Scientist: The target is an HK97 gp10 family phage protein from the Terrabacteria group: MMKVDVRNVMKRAHELARQMEGDYKARMALALRQAWAEAKAPKRVLLTVRHQPSGGREWVARIVGRHPKYHFEREFLAPLARDWSSSGKTGYTTFALEEDGIYEVNEPYVGRRFVEVRAGRQYEIAVADVAAKIA

The starting antibody Fv, numbered sequentially along each chain, is: VH: QVQLVQSGAEVKKPGASVKVSCKASGYTFTDLLIHWVRQAPGQGLEWMGWILPSDGRTNYAQKVQGRVTMTADTSTSTAYMDLRSLRSDDTAVYYCARQEGGIYMAVWGQGTTVTVSS VL: DIVMTQTPLSLSVTPGQPASISCKSSQSLEDEPGPIELYWYLQKPGQPPQLLIYEVSNRFSGVPDRFSGSGSGTDFTLKISRVEAEDVGIYYCMQNLYNLFTFGQGTKVEIK

Colleague: All structures and binding effects here are predictions, not measurements.

Scientist: What does heavy Leu33Phe do in CDR-H1?

Colleague: It scores far below the starting sequence. The leucine only grazes target Tyr109 and Val110, and with phenylalanine the antibody cannot be placed reliably. The ring may be too bulky here.

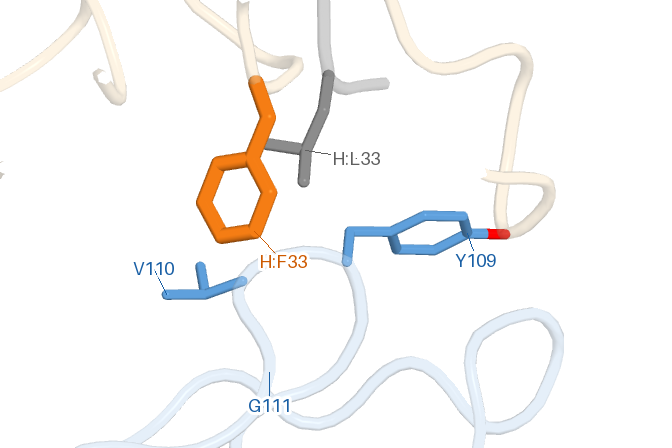
Heavy Leu33Phe, with the old side chain gray, the new one orange, and target Tyr109, Val110 and Gly111 blue. These views use one predicted model apiece and draw its polar contacts as dashes; the description keeps to bonds found in a majority of the models.

Scientist: And heavy Leu33Thr?

Colleague: That mutant ranks worse. The small, polar threonine hydrogen-bonds to the backbone of target Tyr109, and contacts appear elsewhere with target Val110 and His71. These gains leave the drop unexplained.

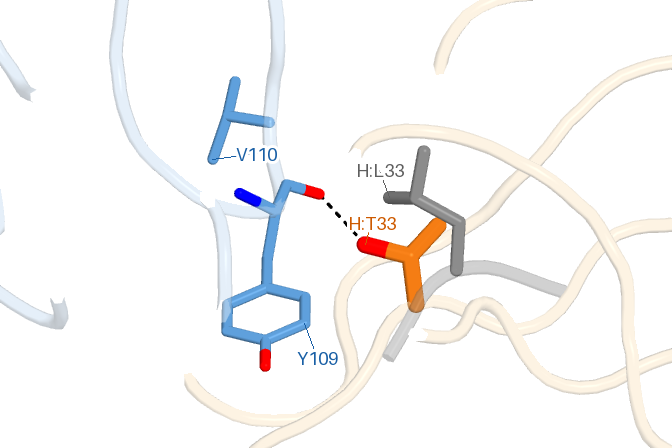
Heavy Leu33Thr beside target Tyr109 and Val110.

Scientist: What about heavy Arg57His with light Asn99Ile?

Colleague: The pair is predicted to weaken binding greatly. In the parent sequence, heavy Arg57 in CDR-H2 forms a salt bridge with target Glu107, though it lies near the like charge of target Arg113. Light Asn99 in CDR-L3 hydrogen-bonds to the backbone of target Val110 and Arg112. The mutant has no dependable model, but mostly neutral histidine and nonpolar isoleucine are poor substitutes for those jobs, so either could be responsible.

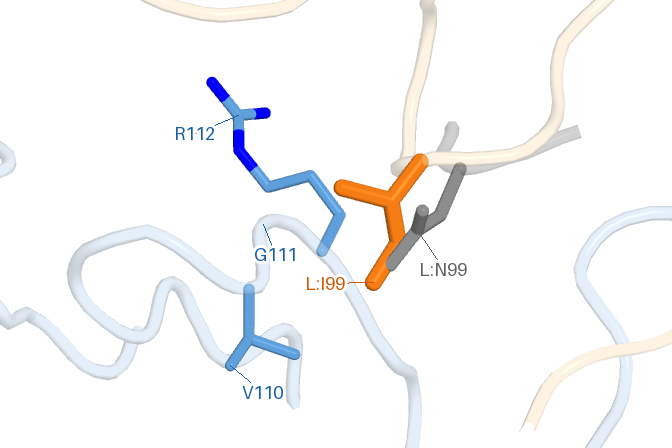
Light Asn99Ile, overlaid on the parent sequence's pose, near target Val110, Gly111 and Arg112.

Scientist: How does heavy Leu33Tyr fare?

Colleague: It ranks far worse, so the starting design remains the parent sequence. Leucine's faint contact with target Tyr109 and Val110 gives way to an uncertain placement, again suggesting too little room for a ring.

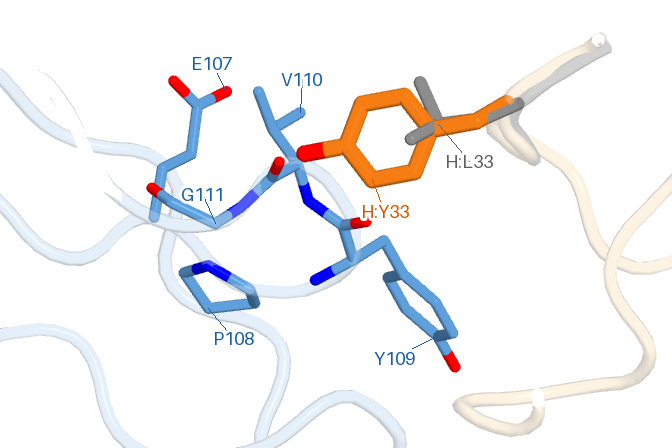
Heavy Leu33Tyr, overlaid on the parent sequence's pose, along target Glu107 to Gly111.

Scientist: What happens with heavy Tyr104Arg in CDR-H3?

Colleague: It scores above the parent sequence and replaces it. The tyrosine merely brushes target Tyr109, Val110 and Gly111, whereas arginine hydrogen-bonds to the backbone of target Tyr109. Its long, flexible side chain probably brings a donor within reach of the carbonyl.

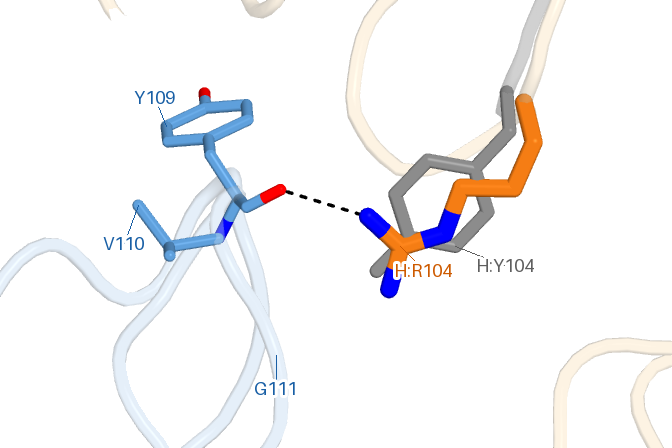
Heavy Tyr104Arg beside target Tyr109, Val110 and Gly111.

Scientist: And heavy Ser54Thr with light Leu97His?

Colleague: This mutant ranks worse and is set aside. Heavy position 54, in CDR-H2, has no persistent target contact with either residue. Light Leu97 in CDR-L3 skims target His71 and Arg112, and histidine keeps no stable contact. Such small differences do not clearly explain the result.

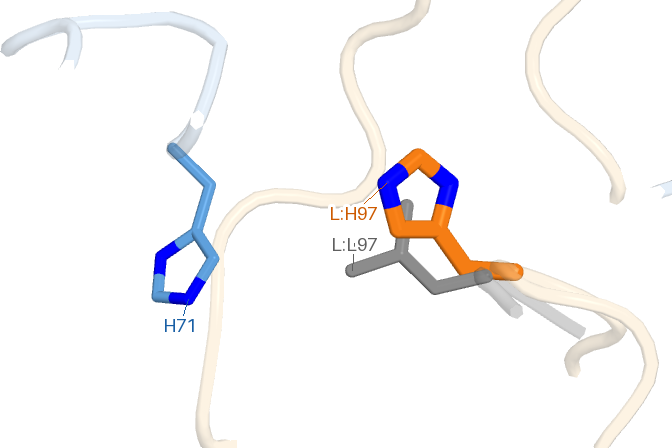
Light Leu97His near target His71.

Scientist: What comes of heavy Arg57Asn with light Tyr98Met?

Colleague: It scores far below the parent sequence, with no trustworthy placement. Asparagine lacks the charge to pair with target Glu107, and methionine removes the CDR-L3 ring that rests against target Phe72, Phe114 and Val127. Either loss could matter.

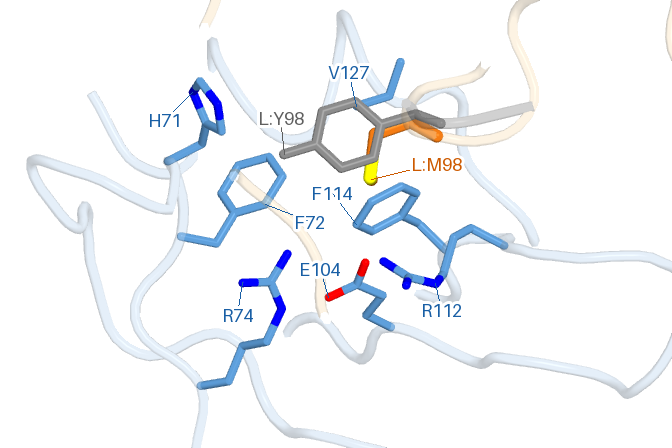
Light Tyr98Met, overlaid on the parent sequence's pose, near target Phe72, Phe114 and Val127.

Scientist: How about heavy Gly102Asn with light Tyr98Phe?

Colleague: The pair is predicted to strengthen binding, and both edits join heavy Arg104 in the parent sequence. In CDR-H3, the glycine hardly reaches target Tyr109, while asparagine sits against target Gly55. Light Phe98 keeps the contacts with target Phe72, Phe114 and Val127 and adds target His71 and Arg112. A ring without a hydroxyl may suit this largely hydrophobic patch, but neither edit is tested alone.

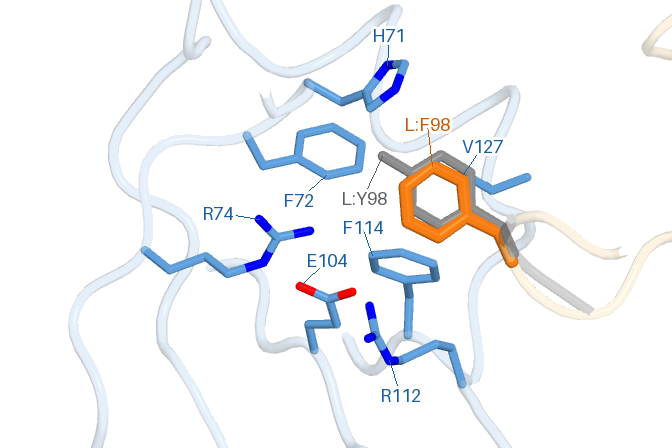
Light Tyr98Phe among target His71, Phe72, Arg112, Phe114 and Val127.

Scientist: What do light Glu30Asp and Leu100Tyr do together?

Colleague: They score about level with the parent sequence, which stays. In CDR-L1, aspartate keeps the backbone hydrogen bond to target His71 and also leans on target Lys69 and Tyr70. In CDR-L3, tyrosine lies against target Val127, which leucine only grazes. Meanwhile light Phe98 loses contact with target Arg112, perhaps offsetting those gains.

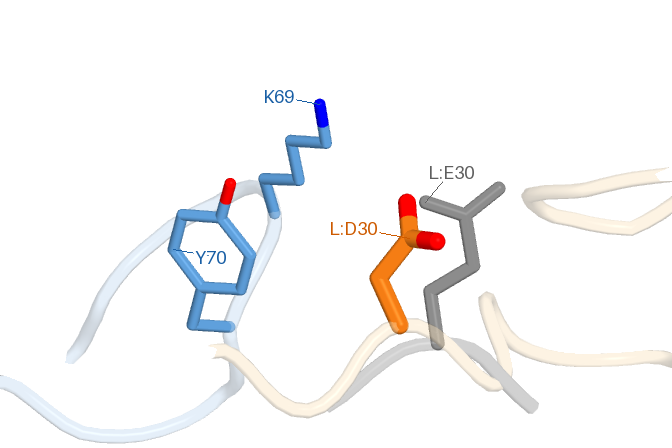
Light Glu30Asp beside target Lys69 and Tyr70.

Scientist: And heavy Trp50Val with heavy Asn102Tyr?

Colleague: That mutant ranks far worse, and its position on the target is uncertain. Heavy Trp50 in CDR-H2 rests on target Val110, which the much smaller valine may not reach. Tyrosine could also crowd the spot where heavy Asn102 meets target Gly55.

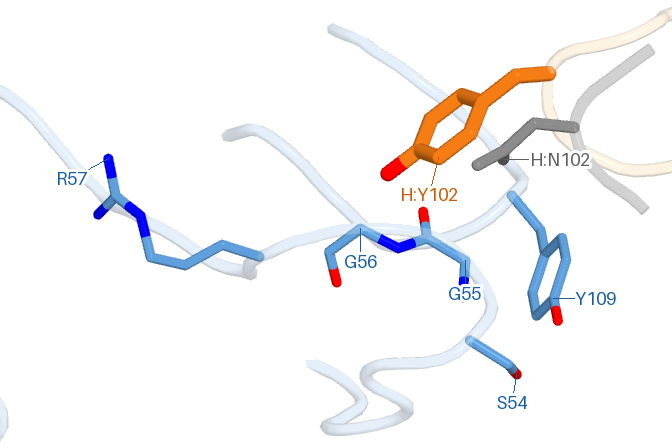
Heavy Asn102Tyr, overlaid on the parent sequence's pose, near target Ser54 to Arg57 and Tyr109.

Scientist: What if heavy Leu33Phe comes with light Leu97Ile?

Colleague: The combination is predicted to weaken binding sharply. Phenylalanine presses on target Gly55 and Tyr109, where leucine only brushes target Tyr109 and Val110, but the antibody now sits differently. Light Ile97 loses leucine's contact with target His71. The shift fits the idea that the original arrangement cannot house the ring, though the light edit may contribute.

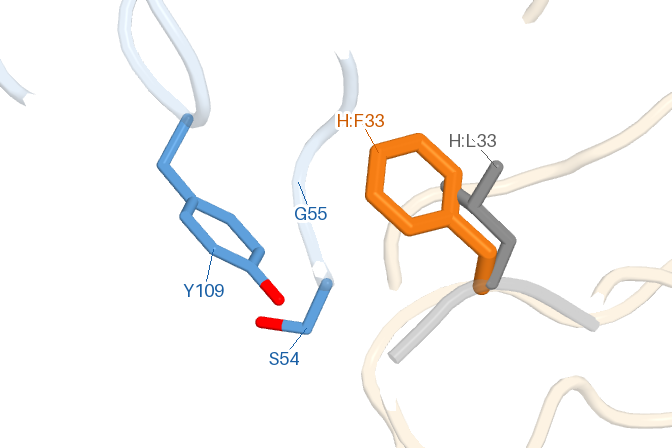
Heavy Leu33Phe, with the parent sequence overlaid on the mutant's pose, near target Ser54, Gly55 and Tyr109.

Scientist: Where does heavy Asn102Arg with light Asn99Met land?

Colleague: It scores far below the parent sequence. Heavy Arg102 gives up the contact with target Gly55. Light Met99 lies along target Val110, Gly111 and Arg112 but lacks the amide that bonds to their backbone. Elsewhere, heavy Trp50 loses target Val110, heavy Arg104 loses its bond to target Tyr109, and light Phe98 loses target Arg112. Light Asn99 may hold this region in register, although these paired edits cannot establish that.

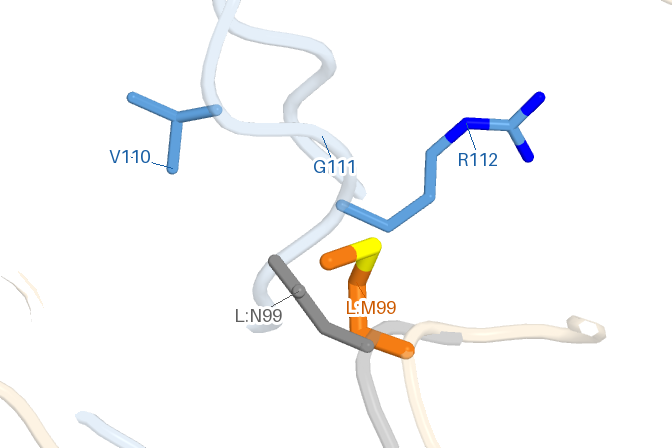
Light Asn99Met beside target Val110, Gly111 and Arg112.

Scientist: What about light Glu30Thr and Pro33Asp, both in CDR-L1?

Colleague: This mutant ranks better and becomes the parent sequence. Threonine keeps the backbone hydrogen bond to target His71 and adds contact with target Lys69 and Tyr70. Proline rests on target Trp59 and Phe76. Aspartate instead forms a salt bridge with target Arg57, touches and hydrogen-bonds to target Trp59, and makes a backbone hydrogen bond to target Arg112. Light Glu32 also gains contact with target Arg74, while light Phe98 loses target Arg112. An acid plausibly suits this arginine-rich surface, but either edit could supply the gain.

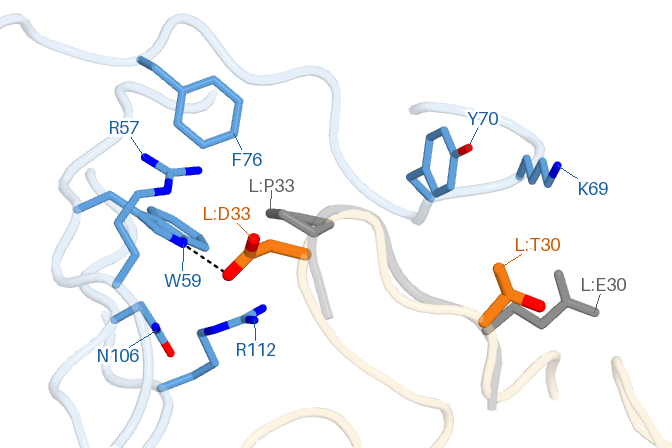
Light Pro33Asp and Glu30Thr near target Arg57, Trp59, Lys69, Tyr70, Phe76 and Arg112.

Scientist: What does light Asp33Val do from there?

Colleague: It ranks about the same, so aspartate stays. Valine trades the salt bridge and hydrogen bonds for nonpolar contact with target Trp59 and Phe76. The charge therefore seems dispensable, and the preceding gain may owe something to light Thr30 or to removing proline.

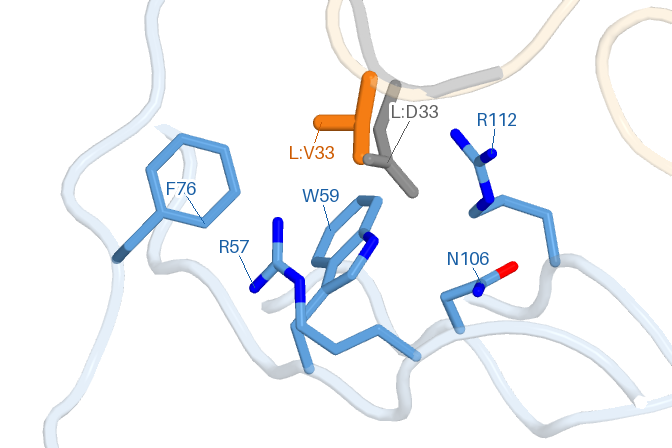
Light Asp33Val near target Arg57, Trp59, Phe76 and Arg112.

Scientist: And heavy Leu33Ile with light Asp33Leu?

Colleague: Predicted binding is essentially unchanged, and neither edit is kept. Heavy Ile33 touches target Val110, as leucine does in the current parent sequence. Light Leu33, like valine, swaps the polar bonds for contact with target Trp59 and Phe76. Heavy Leu32 no longer rests on target Tyr109, nor light Glu32 on target Arg74, with no evident net cost.

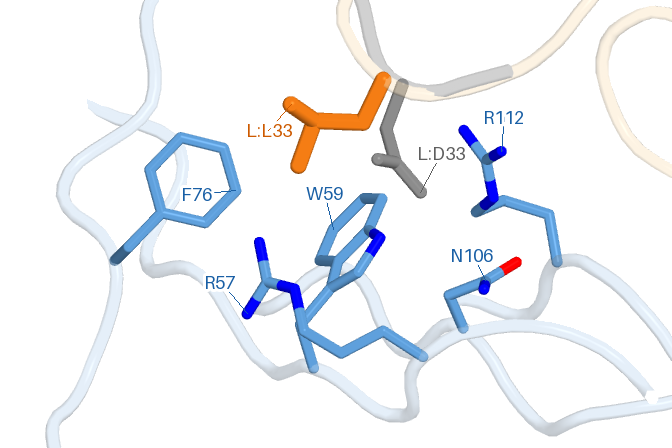
Light Asp33Leu near target Arg57, Trp59, Phe76 and Arg112.

Scientist: Which design ranks best overall?

Colleague: The one carrying heavy Gly102Asn and Tyr104Arg with light Glu30Thr, Pro33Asp and Tyr98Phe. It scores far above the start and has a confidently predicted interface: VH: QVQLVQSGAEVKKPGASVKVSCKASGYTFTDLLIHWVRQAPGQGLEWMGWILPSDGRTNYAQKVQGRVTMTADTSTSTAYMDLRSLRSDDTAVYYCARQEGNIRMAVWGQGTTVTVSS VL: DIVMTQTPLSLSVTPGQPASISCKSSQSLTDEDGPIELYWYLQKPGQPPQLLIYEVSNRFSGVPDRFSGSGSGTDFTLKISRVEAEDVGIYYCMQNLFNLFTFGQGTKVEIK

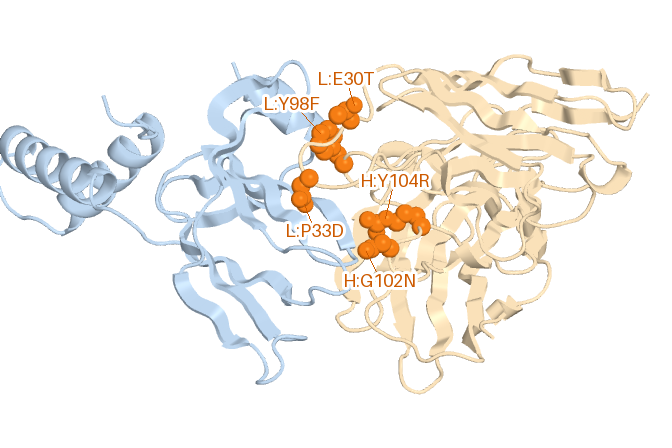
The whole complex, with the target pale blue, the antibody pale orange, and side chains that differ from the start as orange spheres.

Scientist: So what does this target want from a binder?

Colleague: The predictions favor hydrogen-bond donors facing the backbone of target Tyr109 to Arg112, namely heavy Gln99, heavy Arg104 and light Asn99. Only heavy Arg104 has its benefit isolated. Around them, heavy Trp50 and a branched aliphatic residue at heavy 33 cover target Val110, heavy Arg57 pairs with target Glu107, and the compact heavy Asn102 meets target Gly55 and Tyr109.

They also favor an aromatic ring at light 98 against target Phe72, Phe114 and Val127, with light Thr30 and Leu97 beside target His71. The acidic light Asp31 and Glu32 pair with target Arg112 and Arg74, while light 33 accepts aspartate, valine or leucine.

The predictions argue against aromatic rings or threonine at heavy 33. Replacing heavy Trp50, heavy Arg57 or light Asn99, removing the ring at light 98, or putting a large residue at heavy 102 also looks risky, though that evidence comes only from paired edits.